The target is a DUF1795 domain-containing protein from Nonomuraea: MTVTVPWPNEASPGLRPFQISVPGGWTAIEPPGALIAFLGPERAGFRPNVVVFGERLPEDLPLGDVAEQVLLDLGADSILRPVAPDDPVAIREATVTVEGRGCRHLVLVAGQPDLSAGGLRTVHILLGTQLAGAPDVLPDIFSSFSCE

The starting antibody Fv (chains numbered sequentially, H: for heavy, L: for light, target residues unprefixed): VH: EVQLQESGPSLVKPSQTLSLTCSVTGDSITYYYKSWIRKFPGNKLEYMGYISVRGKTKYHPSLKSRISITRDTSKNQYYLQLNSVTTEDTATYYCASGSRGVWGAGTTVTVSS VL: DIVLTQSPATLSVTPGDSVSLSCRASQSVEENLHWYQQKSHESPRLLIKYASTLESGIPSRFSGSGSGTDFTLSINSVETEDFGMYFCQQLYSTPWTFGGGTKLEIK

Modelled complex:
Amino acid sequence: MTVTVPWPNEASPGLRPFQISVPGGWTAIEPPGALIAFLGPERAGFRPNVVVFGERLPEDLPLGDVAEQVLLDLGADSILRPVAPDDPVAIREATVTVEGRGCRHLVLVAGQPDLSAGGLRTVHILLGTQLAGAPDVLPDIFSSFSCE
Amino acid sequence: EVQLQESGPSLVKPSQTLSLTCSVTGDSITYYYKSWIRKFPGNKLEYMGYISVRGKTKYHPSLKSRISITRDTSKNQYYLQLNSVTTEDTATYYCASGSRGVWGAGTTVTVSS
Amino acid sequence: DIVLTQSPATLSVTPGDSVSLSCRASQSVEENLHWYQQKSHESPRLLIKYASTLESGIPSRFSGSGSGTDFTLSINSVETEDFGMYFCQQLYSTPWTFGGGTKLEIK
Repeated sequence: MTVTVPWPNEASPGLRPFQISVPGGWTAIEPPGALIAFLGPERAGFRPNVVVFGERLPEDLPLGDVAEQVLLDLGADSILRPVAPDDPVAIREATVTVEGRGCRHLVLVAGQPDLSAGGLRTVHILLGTQLAGAPDVLPDIFSSFSCE
Repeated sequence: EVQLQESGPSLVKPSQTLSLTCSVTGDSITYYYKSWIRKFPGNKLEYMGYISVRGKTKYHPSLKSRISITRDTSKNQYYLQLNSVTTEDTATYYCASGSRGVWGAGTTVTVSS
Repeated sequence: DIVLTQSPATLSVTPGDSVSLSCRASQSVEENLHWYQQKSHESPRLLIKYASTLESGIPSRFSGSGSGTDFTLSINSVETEDFGMYFCQQLYSTPWTFGGGTKLEIK
């Protein structure tokens, strides 16, 4: 006897569709290991960008801690925590040197209302990068993020 | 419950390499960055460096030429290697789990002839 | 490197007293300052994150305040289990640094 099992299912919930607004002239691509990336026009030899990841993480990991680990993986020199609470989303900001240039990173981590399975939950992670001192485009992009 | 435990020699001779192991239980070392911190005689604490959840390292500039932090995720362990030690490296060495603020009990290492 | 100066170096009090411990940074660390307690023969214990956020399981008699360069750890009505060393740590800029500590001891 066989059974047909759909995916996603209760054992392995999928990801939720989401929306994000980017400035005109930005290009969307699908890089390996990410859901989508948005690249802005090159300025001063650098393209500002936002990369969106989907992860299945232990449901007891605080969203703010997840955001901090992302920045530490990038070699952050300092991590700035906004005053706002980490619920329903966590935001963190840092500066890091990339190839001799100062870069600013903004991270948003959002927990999803997908079904928990096996002690895991789905999170979306937005990682924004621009040169330090460049006009700040990331907060408006990040505030436009929403899941259905 | 997350617990960290340091292990390694308590006595190391000058010019040798100090090697310590931190064994982590109750959590995977892939969820939080892991640190090495030492406490000198006289209660001065020094942050030596960290290894991130994906293996990126960052070291105190004064140690950068002789420190190495590595890990083995399959054993849930991470390691400190400090080369060319002197008596000024005599300290209690702690491993610690980053954002959680959980430290091991510490291991005292004396550098002496 | 950011230097953290803790004062006083030693604070002698009677249980029931209320006390304040100072940590001063050589430059602004915004709110990225943590407080630790270390009792004799124990590992350090995180008390306060980000200047003022009390860690889970820490008694409410502990509180933290300040931002920028001047920070305070307050203990309202000291208990006998509170005696020991207290350290501040900044995580604003690498290398991350600790203060020299304040010893809280019984009078």

All structures and binding effects here are computed, not measured in a laboratory.

## Design 1

H:Tyr33 rests against Leu72 and makes a backbone hydrogen bond to Gln69, while H:Ser52 hydrogen-bonds to Asp73. Does H:Tyr33Arg + H:Ser52Pro raise binding?

Prediction: It doesn't; it lowers it, and the starting antibody remains the incumbent. Arginine keeps both of tyrosine's contacts, but proline has no hydroxyl for Asp73, a plausible cost.

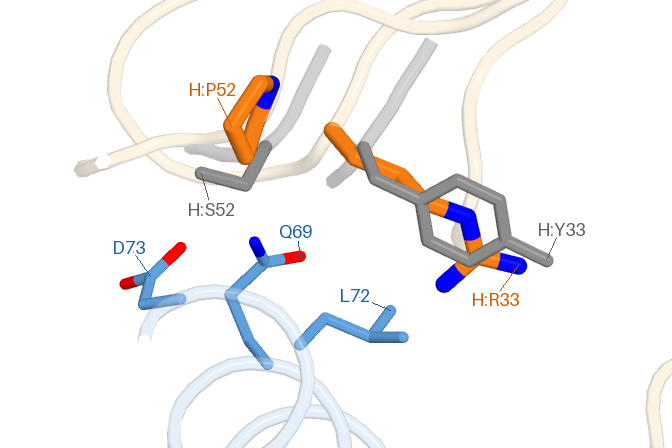
H:Tyr33Arg + H:Ser52Pro, old side chains gray and new ones orange, with target residues Gln69, Leu72 and Asp73 in blue. The close-ups each come from a single predicted structure, whose polar contacts are dashed; the discussion ignores those that don't recur across predictions.

## Design 2

H:Tyr31 lies against Pro58 and Leu61, and L:Asn32 hydrogen-bonds to the Ile79 backbone. Is H:Tyr31Phe + L:Asn32Tyr an upgrade?

Prediction: No, a downgrade. Phenylalanine meets Leu57 and Pro58, and the new tyrosine bonds to the backbone from Ile79 to Arg81. However, H:Ser99 loses its hydrogen bonds to Glu68 and Gln69, which may outweigh those gains.

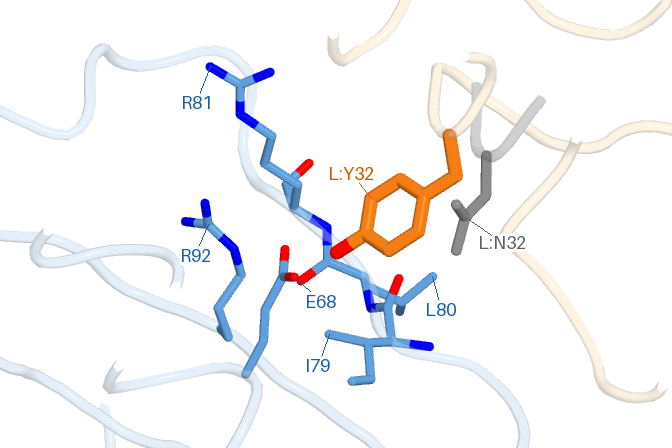
L:Asn32Tyr with Ile79, Leu80 and Arg81.

## Design 3

In CDR-H2, H:Ser52 touches and hydrogen-bonds to Asp73 on the target's helix. Is the H:Ser52Thr variant a weaker or stronger partner?

Prediction: Apparently neither, so the incumbent stays. Threonine keeps the bond and adds contact with Leu72. Retaining a small hydroxyl side chain probably explains the tolerance.

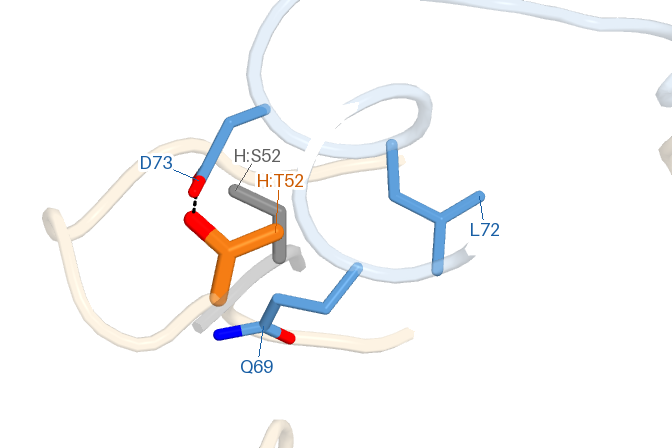
H:Ser52Thr with Gln69, Leu72 and Asp73.

## Design 4

Nearby, H:Tyr50 only grazes Leu72, Gly75 and Ala76. Is binding impaired by H:Tyr50Ile?

Prediction: Yes, severely. Isoleucine contacts Leu72, but H:Arg54 and H:Lys58 lose hydrogen bonds to Asp73 and Gly75. Perhaps a long side chain here supports the loop's fit in a way a short, branched one cannot.

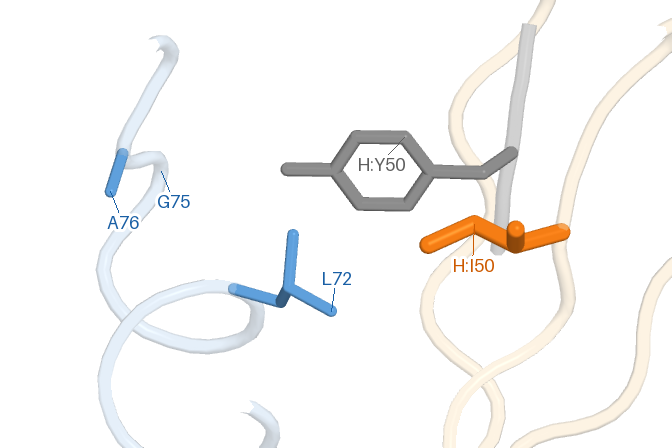
H:Tyr50Ile with Leu72, Gly75 and Ala76.

## Design 5

Take H:Tyr50, with its light touch on Leu72, together with H:Ser52, bonded to Asp73. Does H:Tyr50Ser + H:Ser52Lys raise binding?

Prediction: It doesn't; it lowers it sharply. The modelled complex is too uncertain to read contacts from, and neither mutation can be blamed alone.

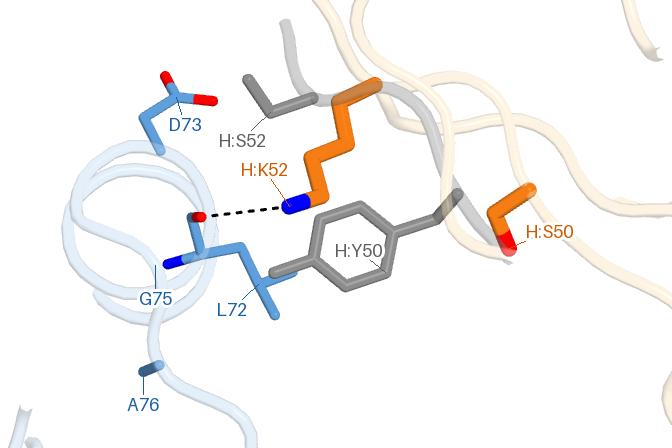
H:Tyr50Ser + H:Ser52Lys with Leu72, Asp73, Gly75 and Ala76.

## Design 6

H:Tyr32 contacts Leu61 and hydrogen-bonds to Asp65; L:Tyr50 contacts Arg81 and hydrogen-bonds to Glu68. Is H:Tyr32Phe + L:Tyr50Phe an upgrade?

Prediction: No, a large downgrade. Both rings still touch the target, but their hydrogen bonds vanish, as do those of H:Ser99. The acidic helix seems to need at least one of these hydroxyls.

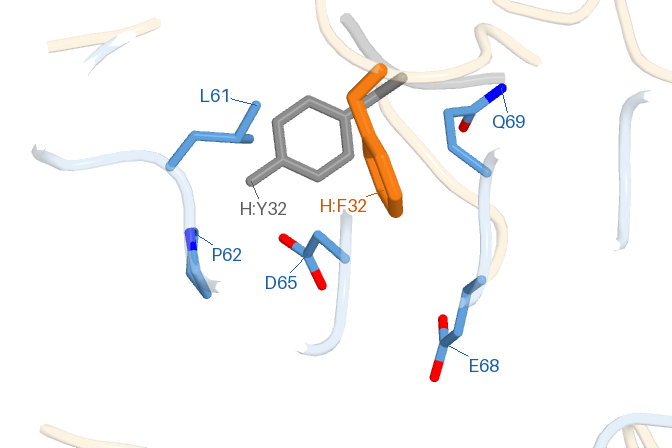
H:Tyr32Phe with Leu61, Asp65 and Gln69.

## Design 7

H:Val53 sits against Gln69 and bonds through its backbone to Asp73, while L:Tyr92 makes a backbone hydrogen bond to Ser78. Is the H:Val53Leu + L:Tyr92Glu variant a weaker or stronger partner?

Prediction: Much weaker, it appears. No reliable binding geometry emerges. Adding negative charge near Asp77 could be unfavorable, but that is conjecture.

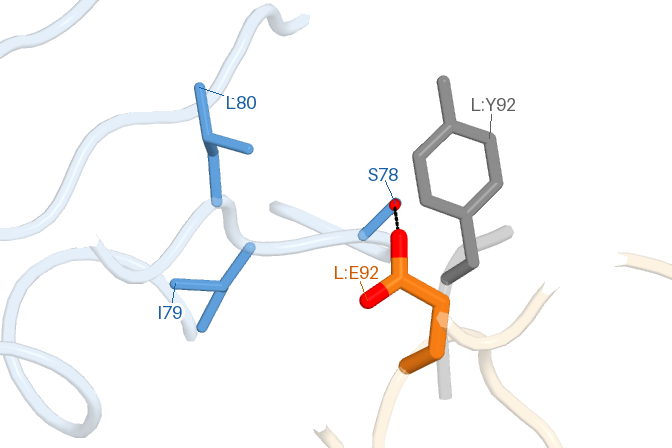
L:Tyr92Glu with Ser78, Ile79 and Leu80.

## Design 8

H:Val53 contacts Gln69 and Asp73, whereas L:Leu91 merely brushes Ser78 and Ile79. Is binding impaired by H:Val53Leu + L:Leu91Ala?

Prediction: Yes, impaired. The new leucine keeps Gln69 but loses the Asp73 bond, and alanine makes no lasting contact. Other hydrogen bonds to the helix also go, suggesting a disturbed fit.

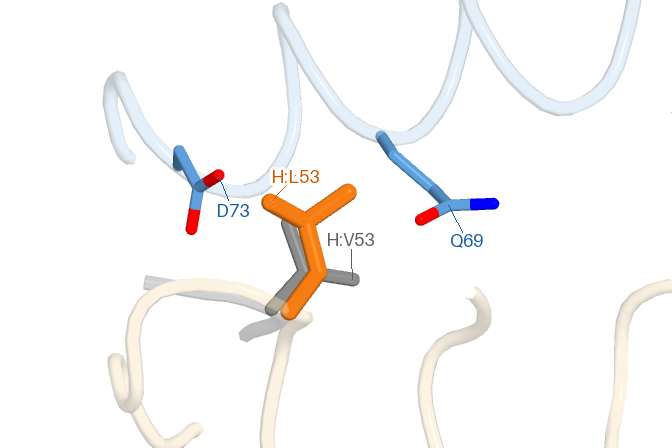
H:Val53Leu with Gln69 and Asp73.

## Design 9

Return to H:Ser52 and its hydrogen bond to Asp73. Is H:Ser52Pro alone an upgrade?

Prediction: No, a downgrade. Proline only skims Gln69, Leu72 and Asp73 and cannot donate a hydrogen bond. Since threonine is tolerated, the missing hydroxyl is a likely cause.

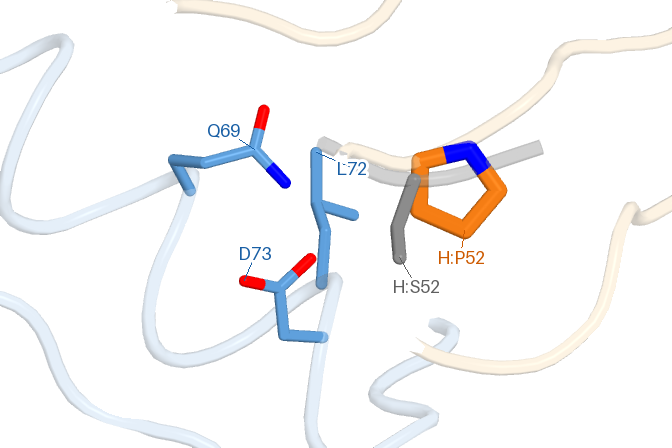
H:Ser52Pro with Gln69, Leu72 and Asp73.

## Design 10

H:Tyr32 engages Leu61 and Asp65, while H:Tyr50 lightly touches Leu72, Gly75 and Ala76. Is the H:Tyr32Ala + H:Tyr50Asn variant a weaker or stronger partner?

Prediction: Far weaker, it appears. Both replacements scarcely reach the target, and L:Trp96 loses contact with Leu72. Removing two large rings probably leaves the interface underfilled.

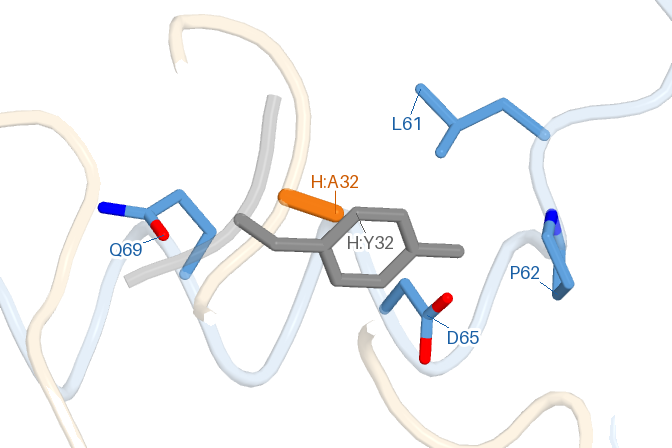
H:Tyr32Ala with Leu61, Asp65 and Gln69.

## Design 11

In CDR-L3, L:Thr94 leans on Asp77, part of a target strand. Is binding impaired by L:Thr94Phe?

Prediction: Not at all; it's enhanced, and this design becomes the incumbent. Phenylalanine touches the same residue. Its broader ring may cover more surface, though the contacts alone don't explain the gain.

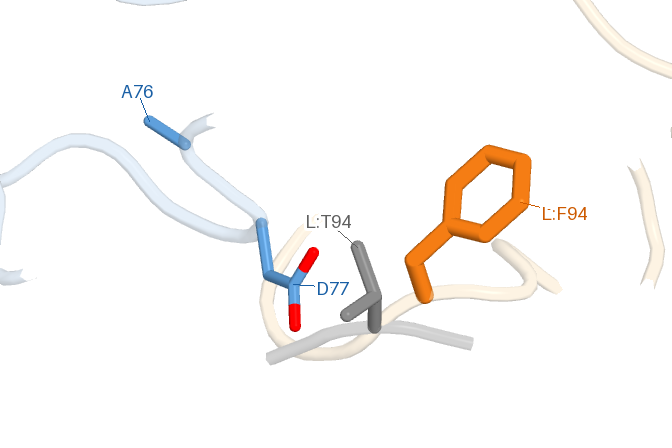
L:Thr94Phe with Ala76 and Asp77.

## Design 12

H:Lys34, in CDR-H1, has no consistent contact with the target. Does H:Lys34His raise binding over the new incumbent?

Prediction: It doesn't; binding is about flat, and lysine stays. Histidine also fails to engage the target. Neighboring residues gain and lose contacts, perhaps cancelling out.

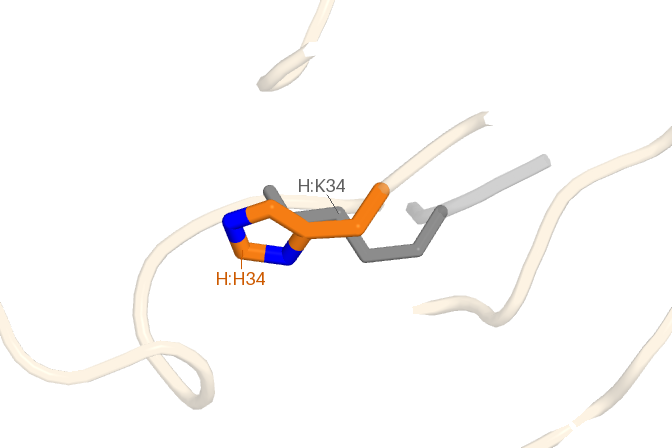
H:Lys34His, with no target residue near enough to draw.

## Design 13

H:Arg54 forms a salt bridge with Glu55 and both touches and backbone-bonds to Asp73; L:Ser93 grazes Asp77. Is H:Arg54Gly + L:Ser93Arg an upgrade?

Prediction: No, more of a sidegrade, and neither mutation is kept. Glycine retains only the backbone bond, and the new arginine hardly reaches Asp77. The salt bridge may be dispensable, or the added charge may compensate.

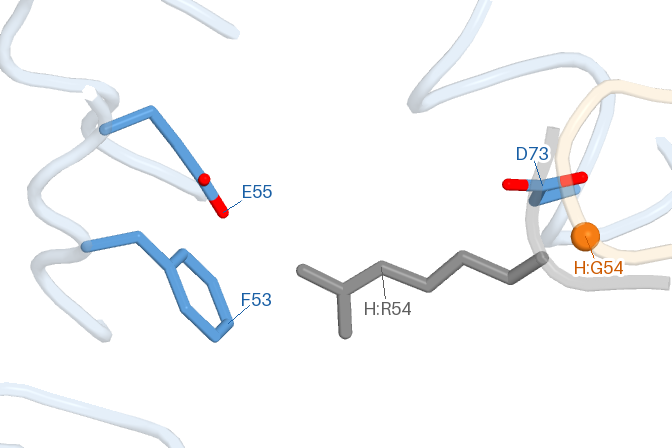
H:Arg54Gly with Phe53, Glu55 and Asp73.

## Design 14

Now consider H:Arg54 alone, paired with Glu55 and Asp73. Is the H:Arg54Tyr variant a weaker or stronger partner?

Prediction: Weaker, it appears. Tyrosine hydrogen-bonds to Glu55 and touches Asp73, but loses the salt bridge and backbone bond. Given the glycine result, an awkward ring may matter as much as lost charge.

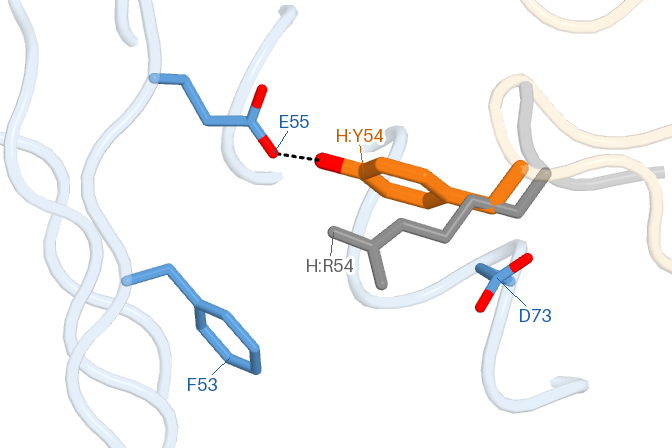
H:Arg54Tyr with Phe53, Glu55 and Asp73.

## Design 15

In the incumbent, H:Tyr50 rests on Leu72 and hydrogen-bonds to its backbone, while L:Tyr92 makes a backbone bond to Ser78. Is binding impaired by H:Tyr50Arg + L:Tyr92Phe?

Prediction: Not at all; it's enhanced, and both mutations join the incumbent. Arginine bonds to the Ala76 backbone, phenylalanine only brushes Asp77 and Ser78, and CDR-L2 gains contacts with Arg81 and Pro82. Arginine has a reach that isoleucine, serine and asparagine lack, which may help, although the two mutations' effects cannot be separated.

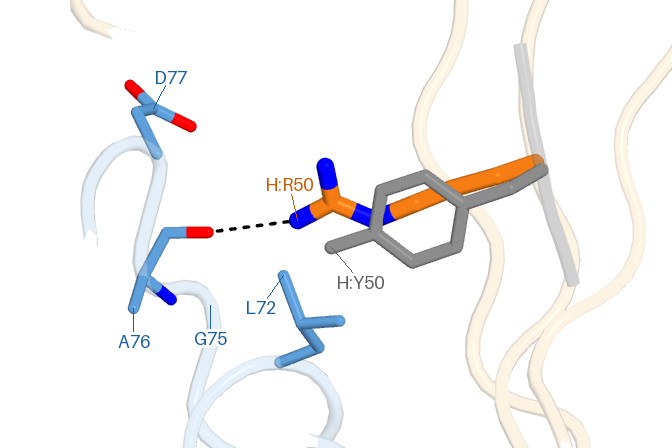
H:Tyr50Arg with Leu72, Gly75, Ala76 and Asp77.

## Design 16

H:Tyr31 now lies against Leu57, Pro58 and Leu61, and L:Leu91 skims Asp77 and Ser78. Does H:Tyr31Arg + L:Leu91Arg raise binding?

Prediction: It does, and both are kept. H:Arg31 forms a salt bridge with Asp60 while retaining Leu61, and L:Arg91 makes a backbone bond to Ser78. H:Arg100 also pairs with Asp65, though H:Ser99 loses its bonds to Glu68 and Gln69. Positive charge plausibly suits this acidic surface, but the credit belongs to the pair.

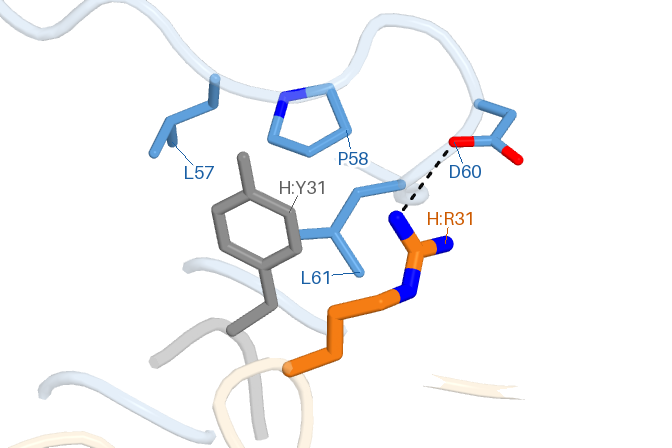
H:Tyr31Arg with Leu57, Pro58, Asp60 and Leu61.

## What the predictions favor

Design 16 is the overall best, predicted to bind far better than the start. It carries H:Tyr31Arg + H:Tyr50Arg + L:Leu91Arg + L:Tyr92Phe + L:Thr94Phe.

Its sequence: VH: EVQLQESGPSLVKPSQTLSLTCSVTGDSITRYYKSWIRKFPGNKLEYMGRISVRGKTKYHPSLKSRISITRDTSKNQYYLQLNSVTTEDTATYYCASGSRGVWGAGTTVTVSS VL: DIVLTQSPATLSVTPGDSVSLSCRASQSVEENLHWYQQKSHESPRLLIKYASTLESGIPSRFSGSGSGTDFTLSINSVETEDFGMYFCQQRFSFPWTFGGGTKLEIK

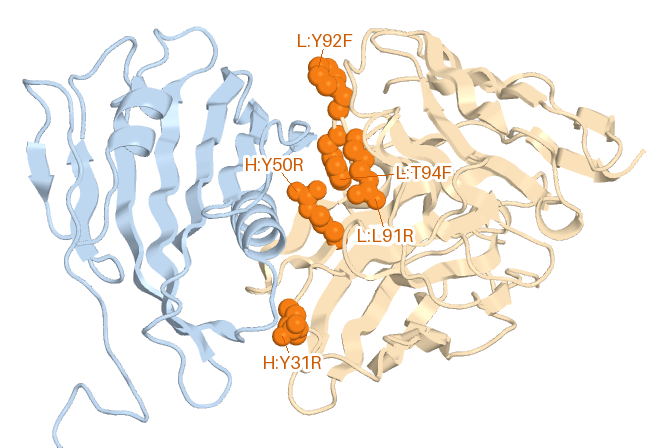
The final complex, target pale blue and binder pale orange, with mutated side chains as orange spheres.

The predictions favor positive charges facing the target's acids: H:Arg31 at Asp60, H:Arg100 at Asp65, H:Lys58 at Asp77 and, perhaps less critically, H:Arg54 at Glu55. Along the helix, they favor hydroxyls, with H:Tyr32 for Asp65 and serine or threonine at H:52 for Asp73, while H:Tyr33 and L:Trp96 cover Leu72.

Position H:50 appears to need a long hydrogen-bond donor such as tyrosine or arginine. Along the strand and following loop, L:Asn32, L:Tyr50 and L:Arg91 supply hydrogen bonds, and L:Glu31 pairs with Arg81. Phenylalanine at L:94, against Asp77, is the only gain traced to a single mutation.

The predictions disfavor shorter side chains at H:50, proline at H:52, tyrosine at H:54, and removing the hydroxyls of H:Tyr32 and L:Tyr50 together. Leucine at H:53 and glutamate at L:92 are also suspect, though each appears only alongside another mutation.